Interviewer: The target is a transposase, or possibly one domain of it: MALTTYSPISTDWPCQVKIPGSYDWERSAVKWLRELVPARYGSYPALLRHPVLLARHAQIQVRHEIRVARTALQTARAELPALGLPESVIEHTIKLYAAEVLQLQHIARSVRAVSEALADASGAPRQGRTPGEIPGPGQ

The starting binder is a nanobody, numbered sequentially along its chain: DVQLQESGGGLVQAGGSLRLSCAASGSLDKFINVGWWRQAPGKEREFVARIIGPDVIDLADSVKGRFTISIDSAENTLALQMNRLKPEDTAVYYCFADDIDQYWGQGTQVTVSS

The predicted pose of the binder on its target:
């Protein structure tokens, strides 16, 4: 099945956001997106009035958080022993970093899904990722 | 774009072993995770194994103790060593590389006969 047409709800849609097209779904999107940016951005009226702009900022924010978490993971085994921590704590911390990277990856996909739905609702062109991605064989 | 190409599939008797390889056109260490999924006829695609870089390994319960996943940095290849194969391991095996975008290979058939 080609991905030329998406359903209104993707597999990455966040549970915190109401179904697109339902009453007040854009407000639920803004509420969730505000949690993904530093709190002071949530107080700027332009971001609250323009959900596509808030979504764009959230995408940038989450992408950078992924880089931070990956750095923490990639350097942990080399650097944590110098802190004098028990090996069990080091291994637990590495697993926490790996879990955080995966969670942020999921969040990034959810932000993209919401951003695309907001763009469709506003009639704005989509701000998508670089073309060339191919869905897995099961989809 | 990153291109992934699997190899090493085939027919093997139950209890046997196979080693799958996945060659990537770009460096595998750029991805958040890399790994393998499989799809049996008439079933949904299911997770098999992944490496969350650089060395955190996550395995599906059904393959723990039997499958080993690794990266050969010098060859820039991802490998899946499959031991003690069972007929229920019969599937098309797909390599994936995953960051915000997902990249998939074309798949290689593994058939385990009883």
């Amino acid at each position: 099945m080609a991905l030329t047409t998406y359903s209104p709800i993707s597999t990455d849609w966040p549970c915190q956001v109401k179904i697109p097209g339902s009453y007040d779904w854009e407000r639920s999107a803004v509420k969730w997106l505000r949690e993904l940016v530093p709190a002071r951005y949530g107080s700027y009226p332009a971001l609250l009035r323009h959900p596509v702009l808030l979504a764009r900022h959230a995408q940038i924010q989450v992408r950078h958080e992924i880089r931070v978490a990956r750095t923490a993971l990639q350097t942990a085994r080399a650097e944590l022993p110098a802190l004098g921590l028990p090996e069990s704590v080091i291994e637990h911390t590495i697993k926490l970093y790996a879990a955080e990277v995966l969670q942020l990856q999921h969040i990034a996909r959810s932000v993209r899904a919401v951003s695309e739905a907001l763009a469709d609702a506003s009639g704005a062109p989509r701000q998508g990722r670089t073309p060339g991605e191919i869905p897995g064989p099961g989809q | 774009d990153v291109q992934l190409q699997e190899s090493g599939g085939g027919l093997v008797q139950a209890g046997g072993s196979l080693r799958l390889s996945c060659a990537a056109s770009g460096s595998l260490d750029k991805f958040i995770n890399v790994g393998w999924w499989r799809q049996a006829p008439g079933k949904e695609r299911e997770f098999v194994a992944r490496i969350i870089g650089p060395d955190v390994i996550d395995l599906a319960d059904s393959v723990k103790g039997r499958f080993t996943i690794s990266i050969d940095s010098a060859e820039n290849t991802l490998a899946l060593q499959m031991n003690r194969l069972k007929p229920e391991d019969t599937a098309v095996y797909y390599c994936f590389a995953d960051d915000i975008d997902q990249y998939w290979g074309q798949g290689t058939q593994v058939t385990v006969s009883s």

How does it sit?

Designer: Its loops lie across the target's arginine-rich helices. CDR1 meets target Arg70 and Gln105, CDR2 covers target Ala98 and Leu102, and the acidic CDR3 pairs with target Arg109 and Arg112. All structures and binding changes here are predictions, not measurements.

Interviewer: Take binder Lys30 to Gly, Asn33 to Met and Asp101 to Ser. These residues bond to target Arg70, Gln105 and Arg112, respectively. Is the mutant predicted to bind more strongly?

Designer: No, more weakly. The pose shifts and Met33 finds target Leu102, but the hydrogen bond at 33 and salt bridge at 101 disappear, which may explain it.

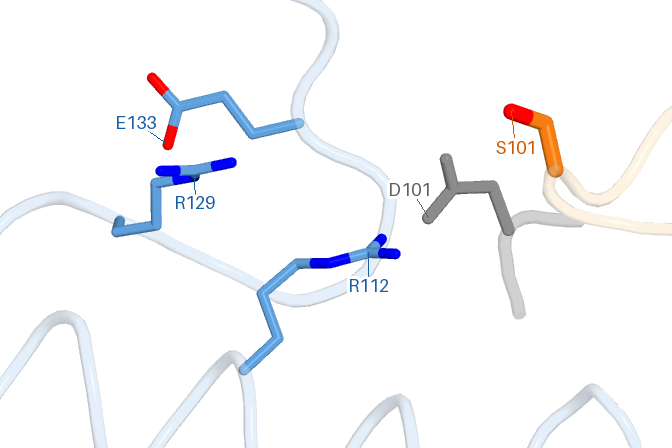
Asp101 to Ser near target Arg112, Arg129 and Glu133, with the old side chain gray, the new one orange and target residues blue. Throughout, dashed lines are the polar contacts of just the one model drawn; the text counts only contacts that most of the models share.

Interviewer: Consider Asp29 to Ser and Lys30 to Asp, where the backbone bonds to target Arg70, plus Asp58 to Gln, which starts without steady contact. Can this out-bind the parent in the model?

Designer: Yes, and it becomes the parent. The new residues only graze the target, but the pose shifts, bringing binder Ile32 against target Leu73 and Gln74. Removing a positive charge near Arg70 plausibly helps.

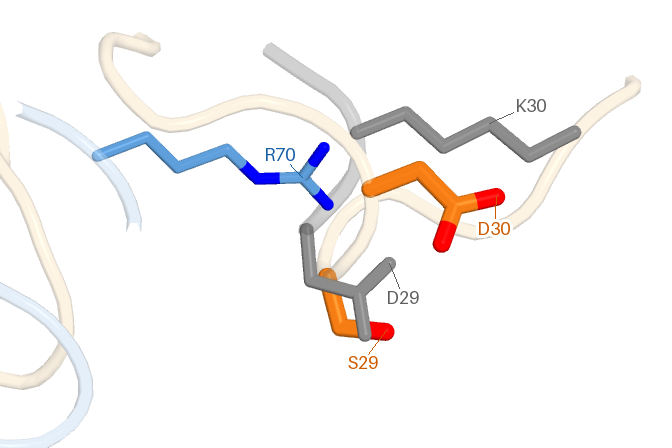
Asp29 to Ser and Lys30 to Asp beside target Arg70.

Interviewer: Ile32 now rests on target Arg70, Leu73, Gln74 and Val101, and Ile100 on target Arg63, Ile66 and Arg67. With Ile32 to Met and Ile100 to Gly, which way would predicted binding move?

Designer: Downward, most likely. Met32 loses target Val101, and Gly100 makes only a backbone bond to target Arg112. Lacking a side chain, glycine probably cannot replace the lost packing.

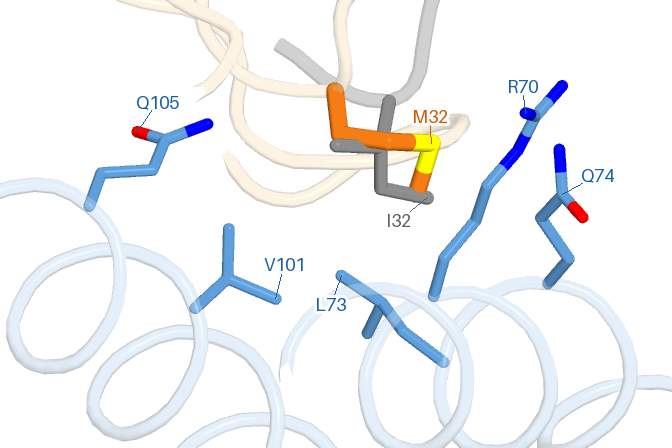
Ile32 to Met among target Arg70, Leu73, Gln74 and Val101.

Interviewer: Try Asp30 to Tyr, Arg50 to His, Ile52 to Thr and Val56 to Gln. Asp30 brushes target Arg70, while the others cover target Ala98, Val101 and Leu102. Is this a stronger predicted binder?

Designer: No, far weaker, and the model cannot place it reliably. Polar replacements may suit that greasy patch poorly, though no single mutation can be blamed.

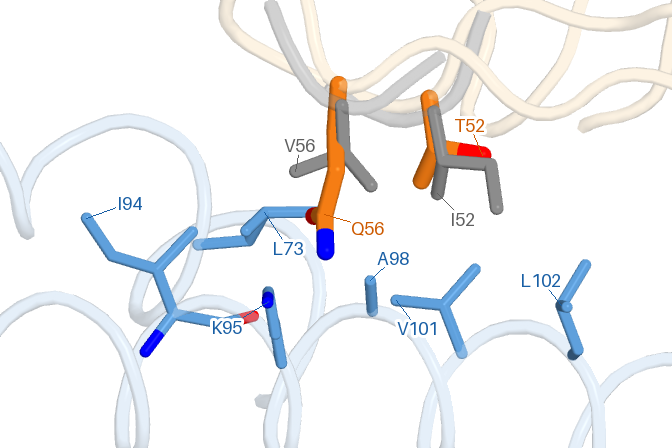
Ile52 to Thr and Val56 to Gln, laid onto the parent's pose near target Ala98, Val101 and Leu102.

Interviewer: Arg50 leans on target Leu102, and Asp101 now pairs with target Arg63. Can Arg50 to Ser with Asp101 to Thr beat the parent's computed binding?

Designer: No, it falls short. Neither new residue holds a steady contact. Serine presumably lacks arginine's reach, and threonine has no charge for a salt bridge.

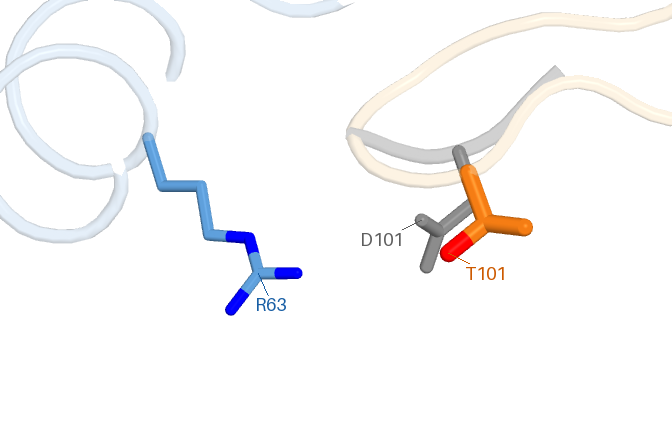
Asp101 to Thr beside target Arg63.

Interviewer: Suppose the parent acquires Gly53 to Ile and Asp98 to Thr. Gly53 grazes target Leu73, while Asp98 touches target Gln105 and pairs with Arg109. Where does modelled binding go?

Designer: Down, most likely. Thr98 hydrogen-bonds to Gln105 but loses the salt bridge, and Ile53 adds little. The pose also shifts, pulling binder Ile32 off Leu73, which may contribute.

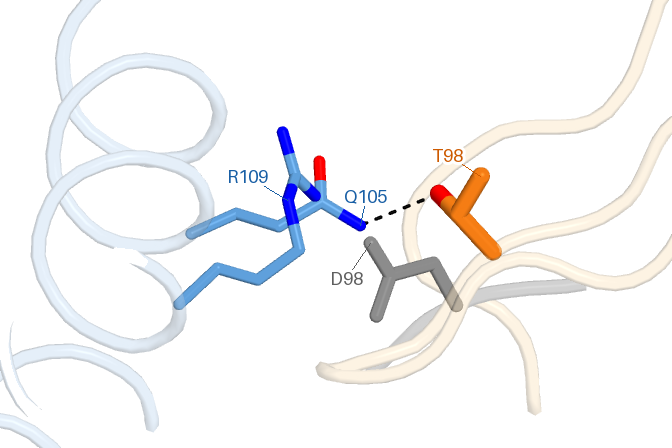
Asp98 to Thr beside target Gln105 and Arg109.

Interviewer: What about Ile32 to Val and Ile100 to Val, trimming the residues that lie against target Arg70 and Arg63, respectively? Is that expected to bind more strongly?

Designer: Yes, and both mutations carry forward. Val32 keeps target Arg70 and Val101, though not Leu73 or Gln74. Val100 keeps its packing and adds a backbone bond to Arg63. Smaller branched side chains may let the loops settle better.

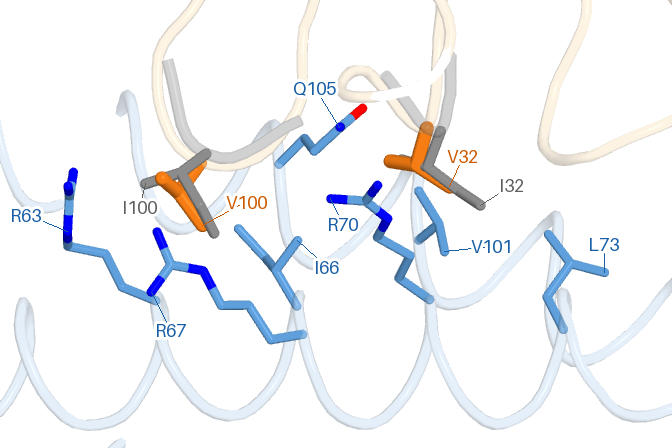
Ile32 to Val and Ile100 to Val near target Arg63, Ile66, Arg67, Arg70 and Val101.

Interviewer: Take Ile52 to Asp, Pro54 to Arg and Asp98 to Glu. Ile52 covers the target's Leu102 patch, Pro54 meets target Gln74, and Asp98 pairs with target Arg109. Can this out-bind the parent computationally?

Designer: No, it falls far short, with no dependable pose. Putting a charge against a hydrophobic patch is one plausible cost.

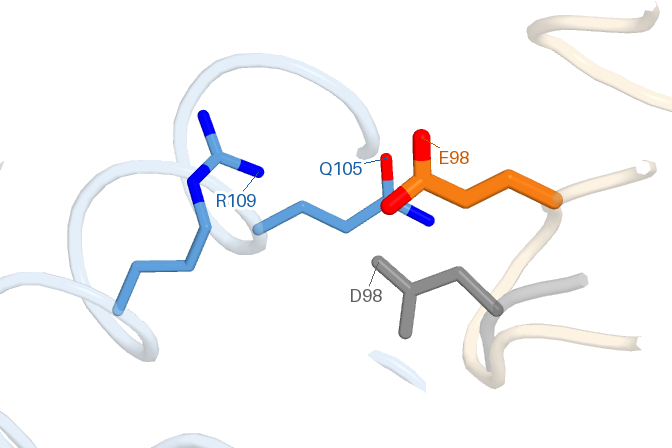
Asp98 to Glu near target Gln105 and Arg109.

Interviewer: Asp99 pairs with target Arg70, and Asp98 with target Arg109. Given Asp98 to Ala and Asp99 to Glu, which way does predicted binding move?

Designer: Probably nowhere, so the parent stays. Ala98 gives up its salt bridge and binder Val100 loses packing, while the longer Glu99 reaches target Arg67 as well as Arg70. The effects may cancel.

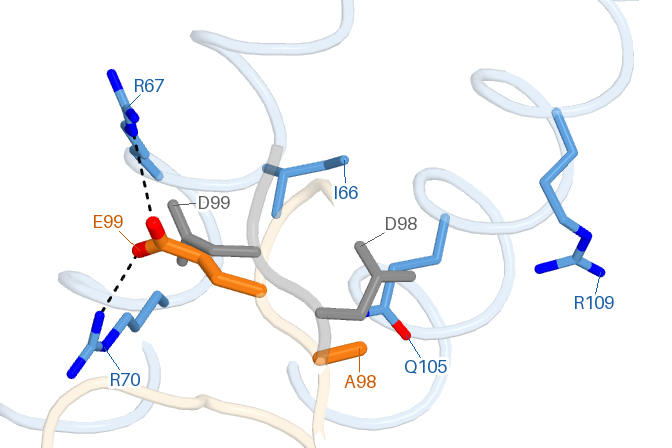
Asp98 to Ala and Asp99 to Glu near target Arg67, Arg70, Gln105 and Arg109.

Interviewer: Consider Phe31 to Glu, Arg50 to Tyr and Asp55 to Glu. The originals graze target Arg70, rest on Leu102 and pair with Arg77, respectively. Is the mutant modelled as stronger?

Designer: No, much weaker. Glu55 keeps the salt bridge, but Tyr50 only skims Leu102, and the shifted pose takes binder Val32 off target Arg70 and Val101. That lost packing may be the cost.

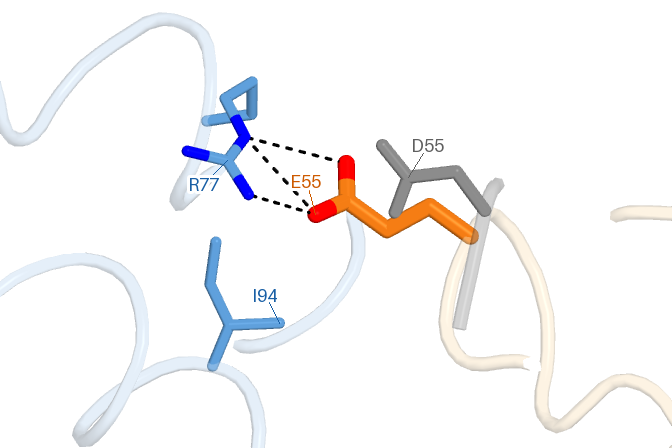
Asp55 to Glu beside target Arg77 and Ile94.

Interviewer: Can Asp98 to Ala with Gln102 to Glu out-bind the parent in the predictions? Asp98 pairs with target Arg109, which Gln102 only brushes.

Designer: No, it ties. Glu102 takes over the salt bridge to Arg109, suggesting that this arginine can accept a partner from either position.

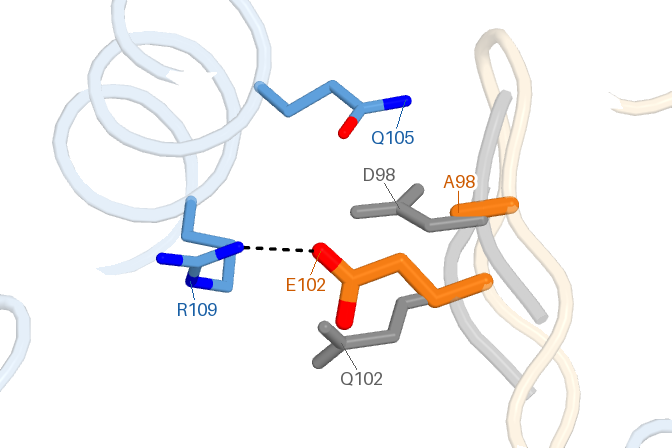
Gln102 to Glu and Asp98 to Ala near target Gln105 and Arg109.

Interviewer: Imagine Ser29 to Asn, Phe31 to Tyr, Val32 to Pro and Asp98 to Leu. The CDR1 residues all contact target Arg70, and Asp98 holds target Arg109. Where does expected binding go?

Designer: Sharply downward. Pro32 keeps its packing partners, but Asn29 switches to target Gln74, and both Leu98 and binder Asp99 are left without salt bridges. Losing that charge pairing probably hurts.

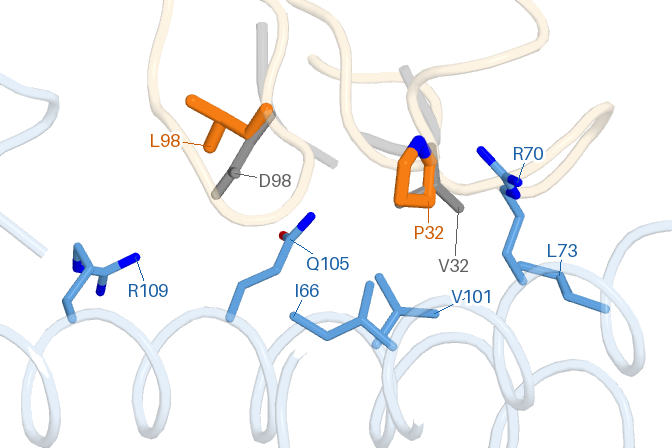
Val32 to Pro and Asp98 to Leu near target Arg70, Val101, Gln105 and Arg109.

Interviewer: Take Asn33 to Met, Asp98 to Trp, Val100 to Tyr and Asp101 to Tyr. The first two bond to target Gln105, the others to target Arg63. Is this predicted to be stronger?

Designer: No, far weaker, and no trustworthy pose emerges. Bulky rings may crowd CDR3 while removing acids that complement the target's arginines.

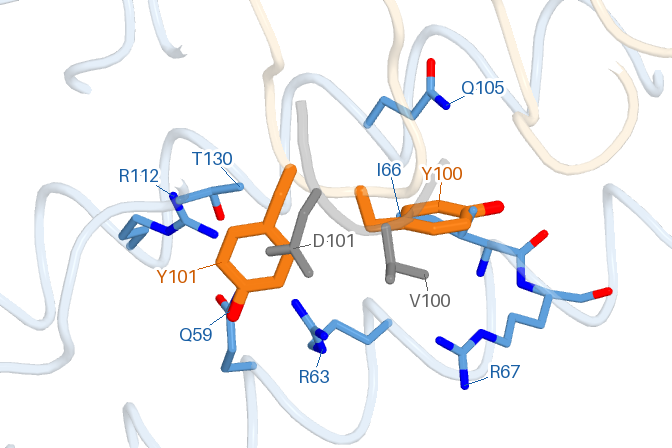
Val100 to Tyr and Asp101 to Tyr, laid onto the parent's pose near target Arg63, Ile66, Arg67 and Arg112.

Interviewer: Try Leu28 to Phe, Asn33 to Thr, Val34 to Lys and Gln102 to Glu. Leu28 and Val34 lack steady contacts, Asn33 hydrogen-bonds to target Gln105, and Gln102 grazes target Arg109. Can this beat the parent's modelled binding?

Designer: Yes, and it becomes the parent. Thr33 keeps the hydrogen bond, Glu102 only brushes Arg109, and Phe28 and Lys34 have no steady partners, so their contacts don't explain the gain. Framework Trp37 and Trp104 now meet the target's tail, which may help.

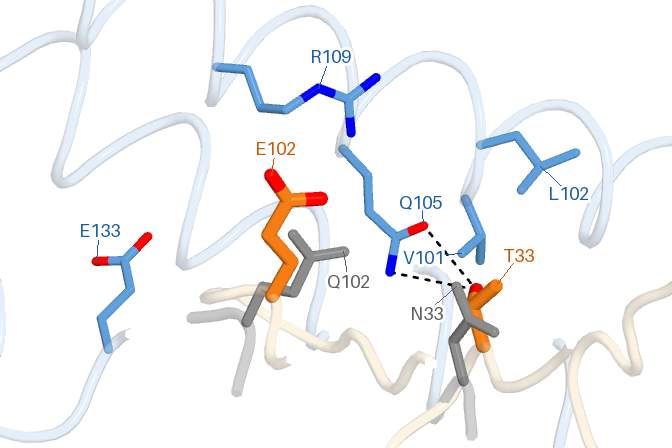
Asn33 to Thr and Gln102 to Glu near target Leu102, Gln105 and Arg109.

Interviewer: Suppose it acquires Val32 to Tyr, Arg50 to Leu, Val56 to Leu and Val100 to Ile. These positions rest on target Val101, Leu102, Ala98 and Ile66, respectively. Which way does predicted binding move?

Designer: Far downward, and the pose becomes uncertain. Enlarging the valines may overfill the interface, though losing Arg50 could also matter.

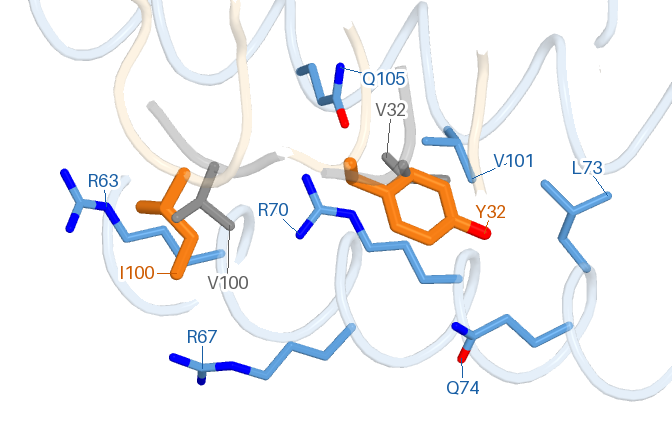
Val32 to Tyr and Val100 to Ile, laid onto the parent's pose near target Arg63, Arg67, Arg70 and Val101.

Interviewer: Which design is best overall?

Designer: The parent carrying Phe28, Ser29, Asp30, Val32, Thr33, Lys34, Gln58, Val100 and Glu102. It is predicted to bind far better than the start, with a confidently modelled interface: DVQLQESGGGLVQAGGSLRLSCAASGSFSDFVTKGWWRQAPGKEREFVARIIGPDVIQLADSVKGRFTISIDSAENTLALQMNRLKPEDTAVYYCFADDVDEYWGQGTQVTVSS

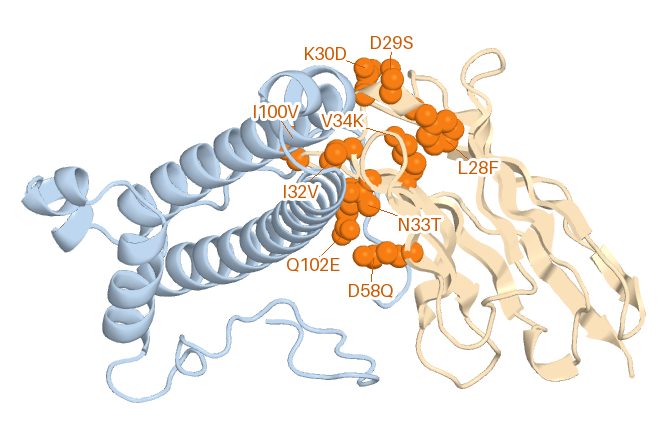
The final complex, with the target pale blue, the binder pale orange and side chains that differ from the start as orange spheres.

Interviewer: So what does this target want from a binder?

Designer: The predictions favor acids facing its arginines: binder Asp55 for target Arg77, Asp99 for Arg67 and Arg70, Asp101 for Arg63 and Arg112, and an acid at 98 or 102 for Arg109.

They also favor compact hydrophobic side chains, with binder Val32 on target Arg70 and Val101, and binder Val100 along target Arg63, Ile66 and Arg67. Binder Ile52, Val56 and the long stem of Arg50 cover the target's patch around Ala98 and Leu102. A small polar residue at binder position 33 hydrogen-bonds to target Gln105, while the CDR1 backbone holds target Arg70 and framework aromatics meet the tail.

The predictions argue against bulky rings at binder positions 32 and 100, polar residues at 52, replacing Arg50, and removing CDR3 acids without compensation. Since every mutant combines mutations, these preferences remain inferences.